# Changing a nanobody against the ribonuclease P protein component

The target is the ribonuclease P protein component from Deferribacter.

Target sequence: MKFTFKKYERIRKKKEFEHVFSSGRWLNSKYVDICYAFGQSRKAGFIVSKKISKKAVIRNKVKRKLREIYRLNKHSLPDNLQLIIVAKKGVDKLKYSDLENEIKTLFNYISDKID

Starting nanobody sequence: QVQLQESGGGLVQAGGSLRLSCAASGSISSLGTRTWYRQAPGKQREWVATMLSDGLTFYASSVEGRFTLSRDNAKNTVYLQMNSLKPEDTAVYYCNLWEPPREYWGQGTQVTVSS

Folding the sequences together gives this model.
């Protein structure tokens, strides 16, 4: 079982985000929202808007945390699940462990809902 | 228990504007995630725009710059302002609400853009 997060696993292009939004289901949480859909392969994307911080260095730090949490926990999800994690206000001040616990709870919920 | 009511559709000439409303009634714990979809005859449902519970918005590239989401929390209503309308915007527009674990749909409102 590999915990890498390679280029082909990343959602990067606007059309790729639109594809997930078009067919996805939403989960709402305190510091993140997740949109998820089934596809041909495991993929993830991360959105940290300027509403979180106008400073790019802060937004990039939040993105790195989200990627790391996804990379380490992705195998709790089906291998054909594609998801987008959207950061919410306050996430930039949250401890890594608290953010990880919130996301793991959402991943467990998704796994439980899958037939 | 939760009901969604779309309104504001109609016939408009190309270049014109319409504002759609999606009012939610009944017991909801938050505004949830509100999404507009549209479906033209003989075509698949197309994602248009999403507003997250914290007010973040995302738009399909076909409408970005022309359509704007807004909300009135007191009325439990999300608005889709549609400017610079084109004949290809002709469709039935559906409002969707995700408030996990439940998903709700409105009945749709027709938008027709004449050339």
């Amino acid at each position: 079982m590999k915990f890498t997060f390679k280029k082909y696993e990343r959602i990067r292009k606007k059309k790729e985000f639109e594809h997930v939004f078009s067919s996805g289901r939403w989960l709402n949480s305190k510091y993140v929202d997740i949109c998820y859909a089934f596809g041909q392969s495991r993929k993830a994307g991360f959105i940290v808007s300027k509403k979180i911080s106008k400073k790019a260095v802060i937004r990039n730090k939040v993105k790195r945390k989200l990627r790391e949490i996804y990379r380490l926990n992705k195998h709790s999800l089906p291998d054909n699940l594609q998801l987008i994690i959207v950061a919410k206000k306050g996430v930039d001040k949250l401890k890594y462990s608290d953010l990880e616990n919130e996301i793991k709870t959402l991943f467990n919920y998704i796994s439980d809902k899958i037939d | 228990q939760v009901q969604l009511q779309e309104s504001g559709g109609g016939l408009v000439q190309a270049g014109g504007s319409l504002r759609l409303s999606c009012a939610a009634s009944g017991s909801i714990s938050s505004l949830g995630t509100r999404t507009w979809y549209r479906q033209a005859p003989g075509k698949q449902r197309e994602w248009v725009a999403t507003m997250l519970s914290d007010g973040l918005t995302f738009y399909a590239s076909s409408v970005e710059g022309r359509f704007t989401l807004s909300r009135d929390n007191a009325k439990n209503t999300v608005y889709l302002q549609m400017n610079s309308l084109k004949p290809e915007d002709t469709a039935v527009y559906y409002c969707n609400l995700w408030e996990p674990p439940r998903e709700y749909w409105g009945q749709g409102t027709q938008v027709t853009v004449s050339s």

All structures here are computed, and every effect on binding is a prediction that no experiment has tested.

1. Changing Leu52 to Trp in CDR2 gives a variant that greatly underperforms the starting design in silico. Leucine rests against the target's Trp26 and Val86, whereas the variant cannot be placed reliably on the target. The indole ring is probably too bulky for this space. The starting sequence remains the working design.

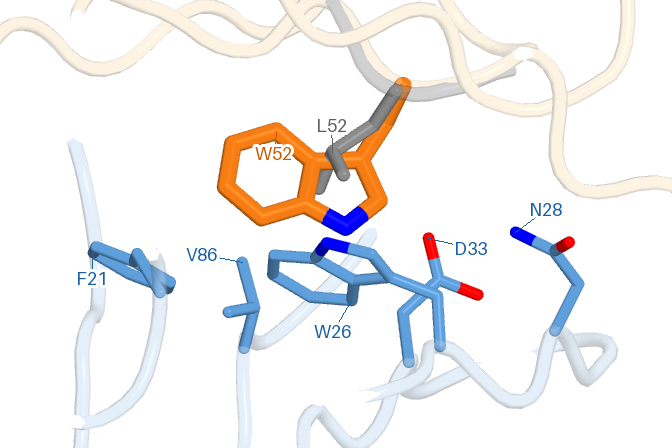
Leu52 to Trp, with the old side chain in gray, the new one in orange, and target residues including Trp26 and Val86 in blue. Here and below, any dashes link polar atoms that lie close in one sampled model; the text goes by what most predictions agree on, which may be fewer bonds.

2. Leu56 to Phe, also in CDR2, underperforms by a wide margin. Leucine only grazes the target's Ser49, Lys51 and Val86, yet phenylalanine leaves the binding arrangement uncertain. Even a lightly engaged position may lack room for a rigid ring.

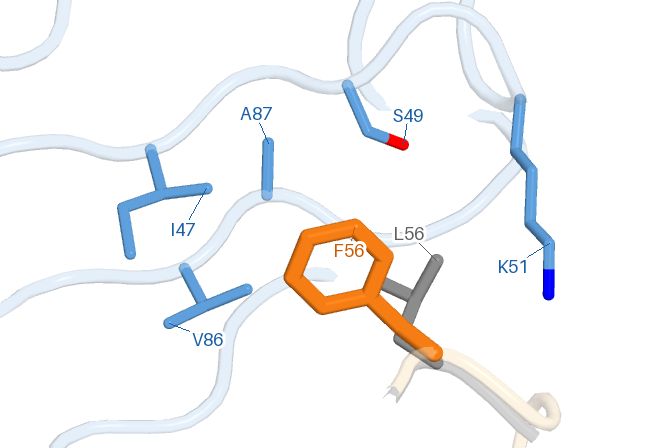
Leu56 to Phe near the target's Ser49, Lys51 and Val86.

3. With Phe58 to Val in CDR2, the nanobody underperforms severely. Phenylalanine covers a hydrophobic patch formed by the target's Phe21, Ile47 and Val86. The variant yields no dependable complex, plausibly because valine is too short to span that patch.

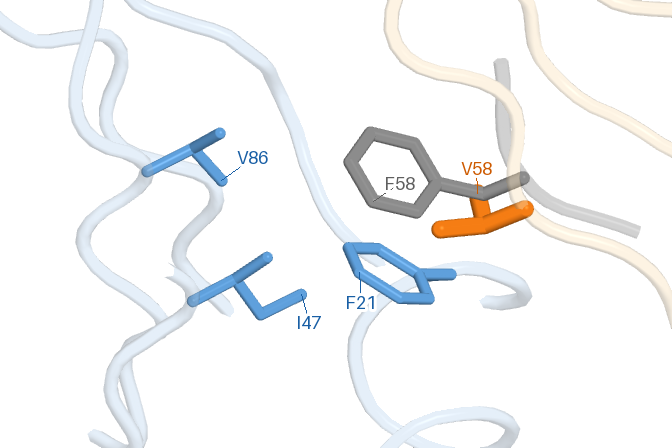
Phe58 to Val beside the target's Phe21, Ile47 and Val86.

4. Thr33 to Ser in CDR1 underperforms the working design. Threonine lies against the target's Trp26 and hydrogen-bonds to its Asn28, while the serine variant has no convincing placement. Serine keeps the hydroxyl, so the missing methyl group may matter for packing or for orienting that bond.

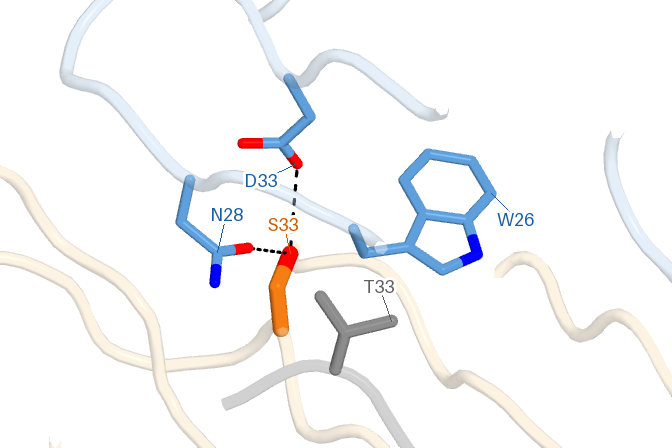
Thr33 to Ser with the target's Trp26, Asn28 and Asp33.

5. Leu56 to Met in CDR2 performs on a par with the working design. Leucine's glancing contacts give way to closer packing on the target's Val86. A flexible chain seems to fit where phenylalanine does not, but it brings no advantage and leucine stays.

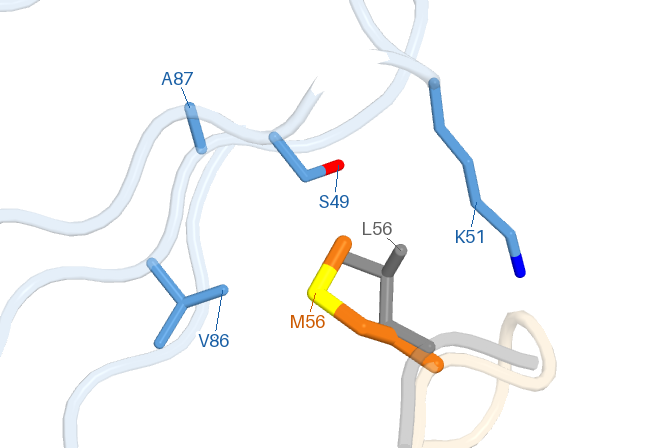
Leu56 to Met near the target's Ser49, Lys51 and Val86.

6. Changing Arg102 to Asn in CDR3 makes little difference. Neither side chain has a lasting contact with the target, which probably explains why losing the charge is tolerated. Arginine is retained.

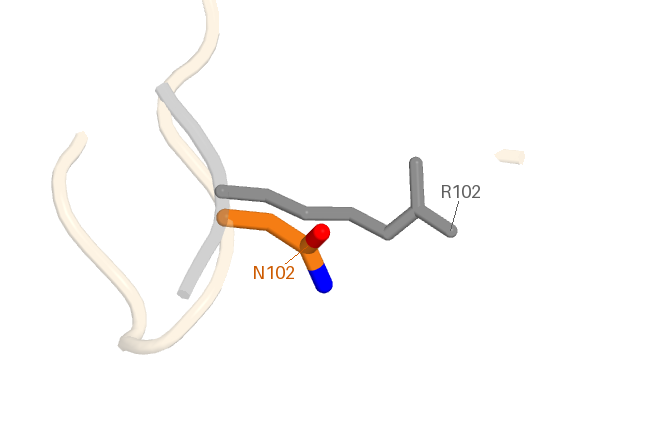
Arg102 to Asn, with no target residue close enough to draw.

7. Gly32 to Trp in CDR1 outperforms the working design in silico and is carried forward. Glycine makes no consistent contact and tryptophan only brushes the target's Asn28, but the binder's Leu31 now settles against that asparagine. The benefit may be indirect, arising from how the loop sits.

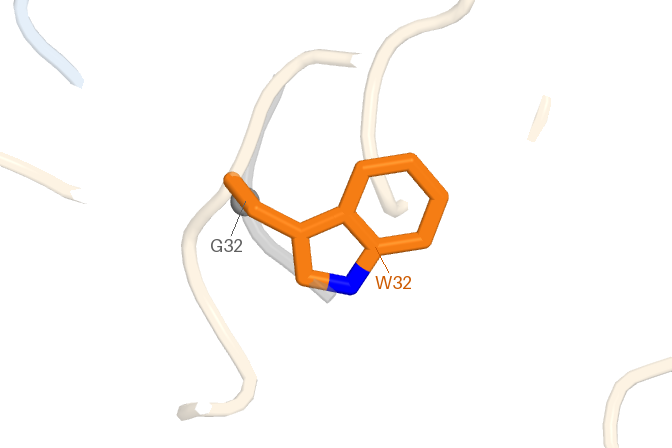
Gly32 to Trp, with no target residue within drawing range.

8. Pro101 to Gly in CDR3 outperforms the working design and joins Trp32 in it. Proline does not steadily engage the target, while glycine lightly touches its helical residue Tyr109. So faint a contact explains little, although a freer backbone may let the loop fit more comfortably.

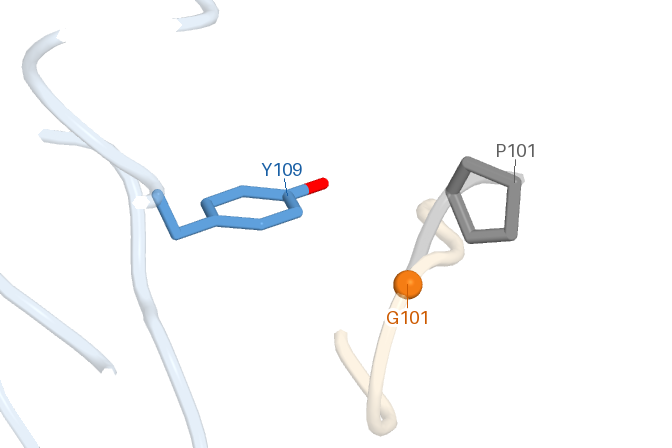
Pro101 to Gly near the target's Tyr109.

9. Trp32 to Asn in CDR1 underperforms heavily. Both residues just reach the target's Asn28, but the backbone hydrogen bond from the binder's Gly55 to the target's Lys51 disappears. This hints that the large ring influences the fit beyond its own loop.

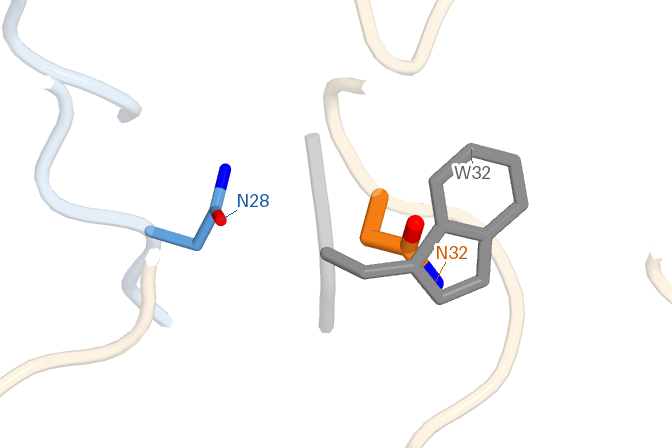
Trp32 to Asn beside the target's Asn28.

10. The variant with Leu31 to Phe in CDR1 falls far behind the working design. Leucine here rests on the target's Ser29, whereas phenylalanine finds no stable partner. The binder's Trp32 gains packing on the target's Trp26, Leu27 and Asn28. However, the binder's Thr33 loses its hydrogen bond to Asn28, Thr50 its packing on Trp26, and Leu52 its packing on the target's Val86. The new contacts apparently cannot replace these central ones.

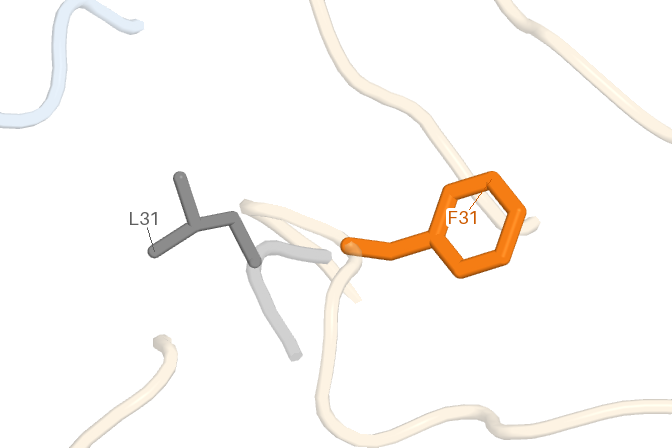
Leu31 to Phe, with the old binder laid onto the new pose and no target residue near enough to draw.

11. Asp54 to Pro in CDR2 roughly matches the working design and is not adopted. Aspartate skims the target's Lys51, Lys88 and Lys89, and proline keeps none of these contacts. The binder also loses Phe58's packing on target Val86 and Tyr59's backbone hydrogen bond to target Lys14, so these interactions appear dispensable here.

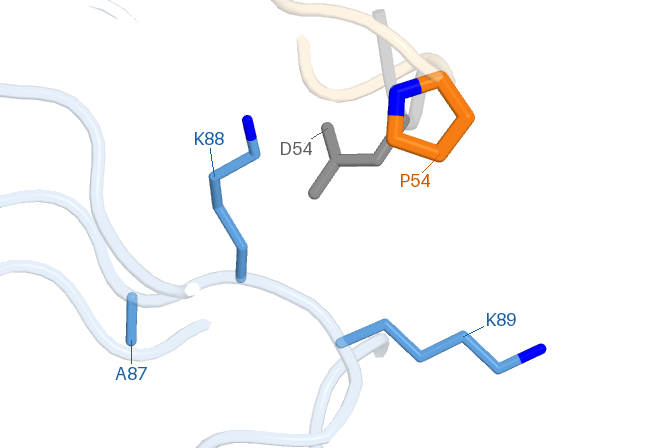
Asp54 to Pro near the target's Ala87, Lys88 and Lys89.

12. Thr33 to Met in CDR1 greatly underperforms. Methionine still lies against the target's Trp26 but has no hydroxyl to bond with its Asn28. The binder's Leu52 and Tyr59 lose their respective contacts with target Val86 and Lys14, and a new salt bridge from binder Glu103 to target Arg25 does not compensate. Together with the serine result, this suggests that both threonine's shape and its hydroxyl matter.

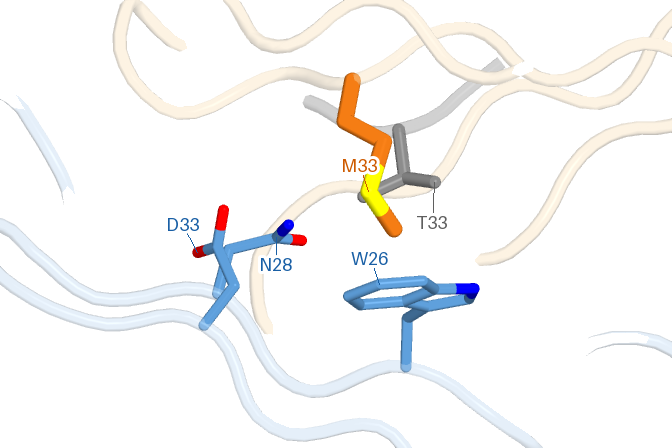
Thr33 to Met with the target's Trp26, Asn28 and Asp33.

13. With Trp32 to Ser in CDR1, the nanobody underperforms. The light touch on the target's Asn28 persists, and binder Ser53 gains a hydrogen bond to target Lys88 while binder Gly55 loses its bond to target Lys51. A small polar residue again seems unable to support the loop as tryptophan does.

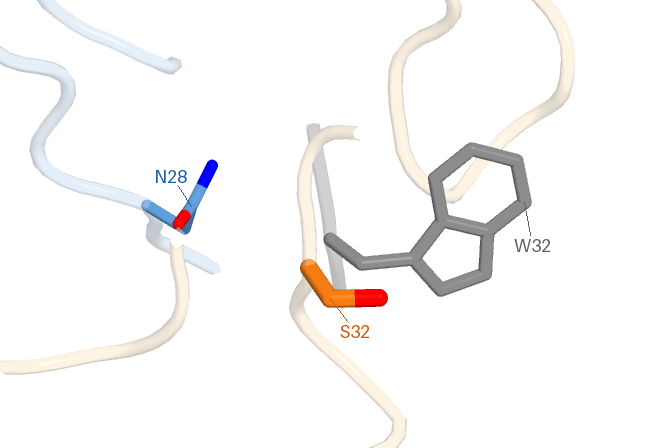
Trp32 to Ser beside the target's Asn28.

14. Gly101 to Leu in CDR3 comes out about level, so glycine stays. Leucine presses more fully against the target's Tyr109 without a predicted benefit. Since both residues serve, the earlier gain may owe more to removing proline than to glycine's particular flexibility.

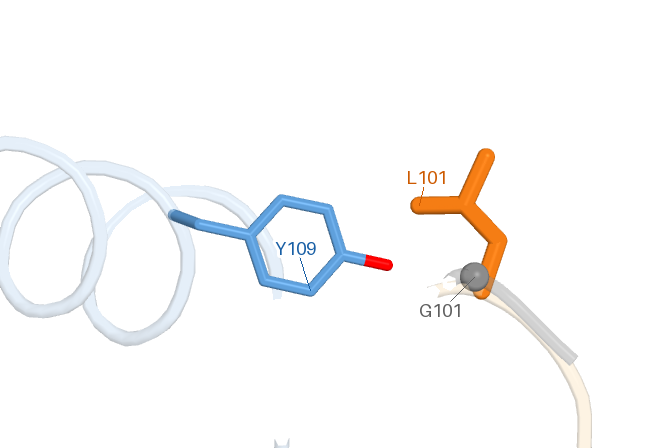
Gly101 to Leu near the target's Tyr109.

15. Trp32 to Phe in CDR1 underperforms by a large margin. Phenylalanine sits more closely on the target's Asn28, which also gains a backbone hydrogen bond from binder Trp98. Meanwhile, the binder's Leu31, Gly55 and Phe58 lose their respective contacts with the target's Ser29, Lys51 and Val86. An aromatic ring alone appears insufficient at this position.

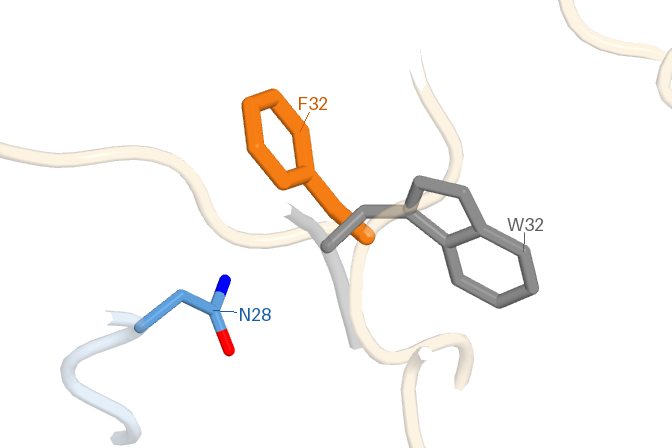
Trp32 to Phe beside the target's Asn28.

16. Trp98 to Gln in CDR3 outperforms the working design in silico and is kept. Tryptophan lies across the target's Arg25 and Trp26, while glutamine stays against Trp26 and hydrogen-bonds to its backbone. Binder Glu103 forms a salt bridge with Arg25, and binder Phe58 trades target Val86 for Trp26. The new polar pairing along this strand plausibly outweighs the loss of the backbone bonds from binder Gly55 and Tyr59 to target Lys51 and Lys14. Losing the Gly55 bond is therefore unlikely to explain the position 32 results by itself.

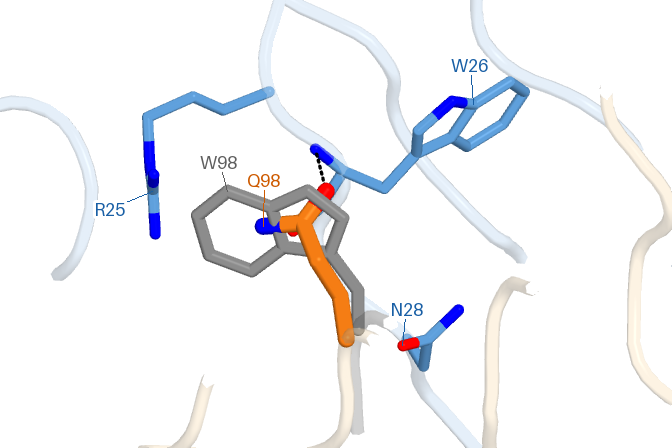
Trp98 to Gln with the target's Arg25, Trp26 and Asn28.

17. Leu31 to Phe in CDR1, now alongside Gln98, underperforms the working design. Leucine nestles against the target's Asn28 and Ser29, and phenylalanine holds neither. In both backgrounds, the branched aliphatic side chain seems to suit this surface better than a flat ring.

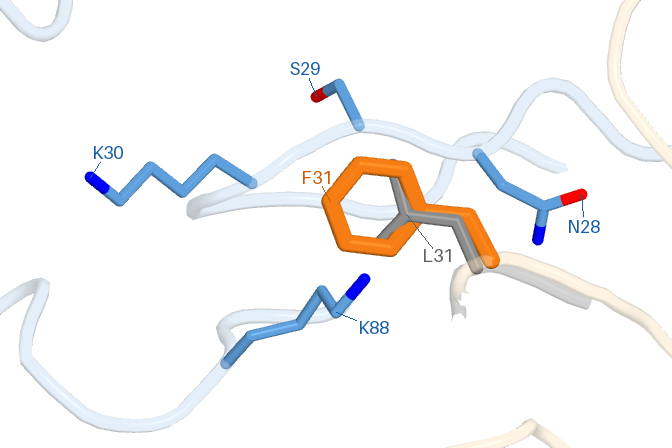
Leu31 to Phe near the target's Asn28, Ser29, Lys30 and Lys88.

18. Changing Ser53 to Glu in CDR2 produces a variant that underperforms. Serine scarcely reaches the target's Lys88, whereas glutamate forms a salt bridge with it, but binder Gln98 loses its packing on target Trp26. Pairing with a loop lysine may be worth less than a close fit at the center.

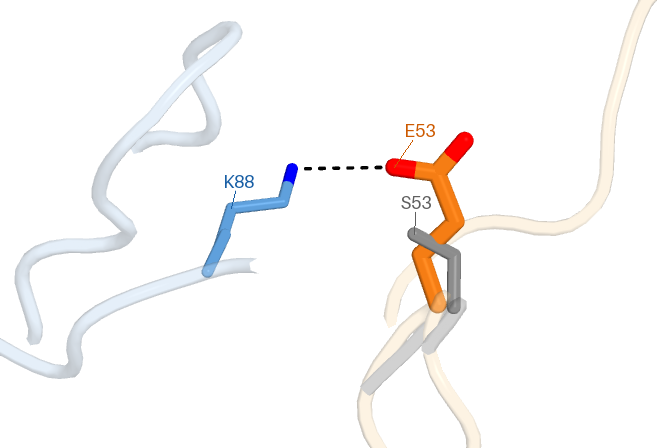
Ser53 to Glu beside the target's Lys88.

The best design combines Gly32 to Trp, Trp98 to Gln and Pro101 to Gly. It far outperforms the starting nanobody in silico, and its interface is predicted with confidence.

Final sequence: QVQLQESGGGLVQAGGSLRLSCAASGSISSLWTRTWYRQAPGKQREWVATMLSDGLTFYASSVEGRFTLSRDNAKNTVYLQMNSLKPEDTAVYYCNLQEPGREYWGQGTQVTVSS

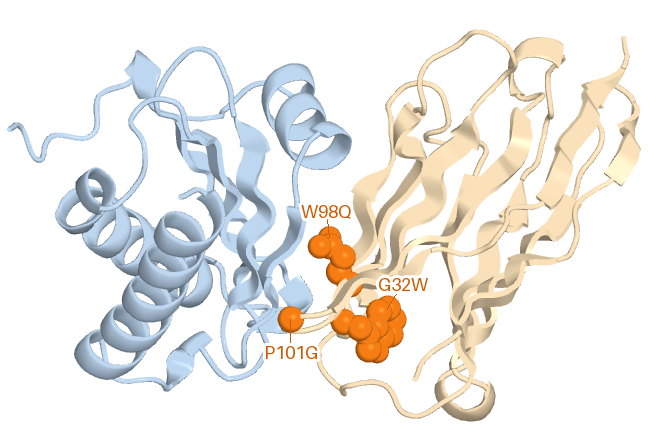
The whole final complex, with the target in pale blue, the binder in pale orange and the changed side chains as orange spheres.

Against this target, the predictions favor a binder that covers the hydrophobic surface of Phe21, Trp26, Ile47 and Val86, using the ring of Phe58 and the moderately sized Leu52 and Thr50. They also favor polar side chains that both pack and hydrogen-bond along the target strand from Arg25 to Asn28, namely the binder's Thr33 and Gln98, with acidic Glu103 meeting the arginine. The framework contributes too, though no trial varies it: Trp47 rests on the target helix bearing Glu18, Phe21 and Ser22, Ser61 bonds to Glu18, and Glu64 pairs with target Lys14.

Around this core, the predicted preferences in the binder are leucine at 31, tryptophan at 32, leucine or methionine at 56, and glycine or leucine over proline at 101. The changes to avoid are phenylalanine at 31 or 56, tryptophan at 52, smaller residues at 32 or 58, serine or methionine at 33, and glutamate at 53. An added contact is no guarantee of better predicted binding, especially when the central packing loosens as it forms.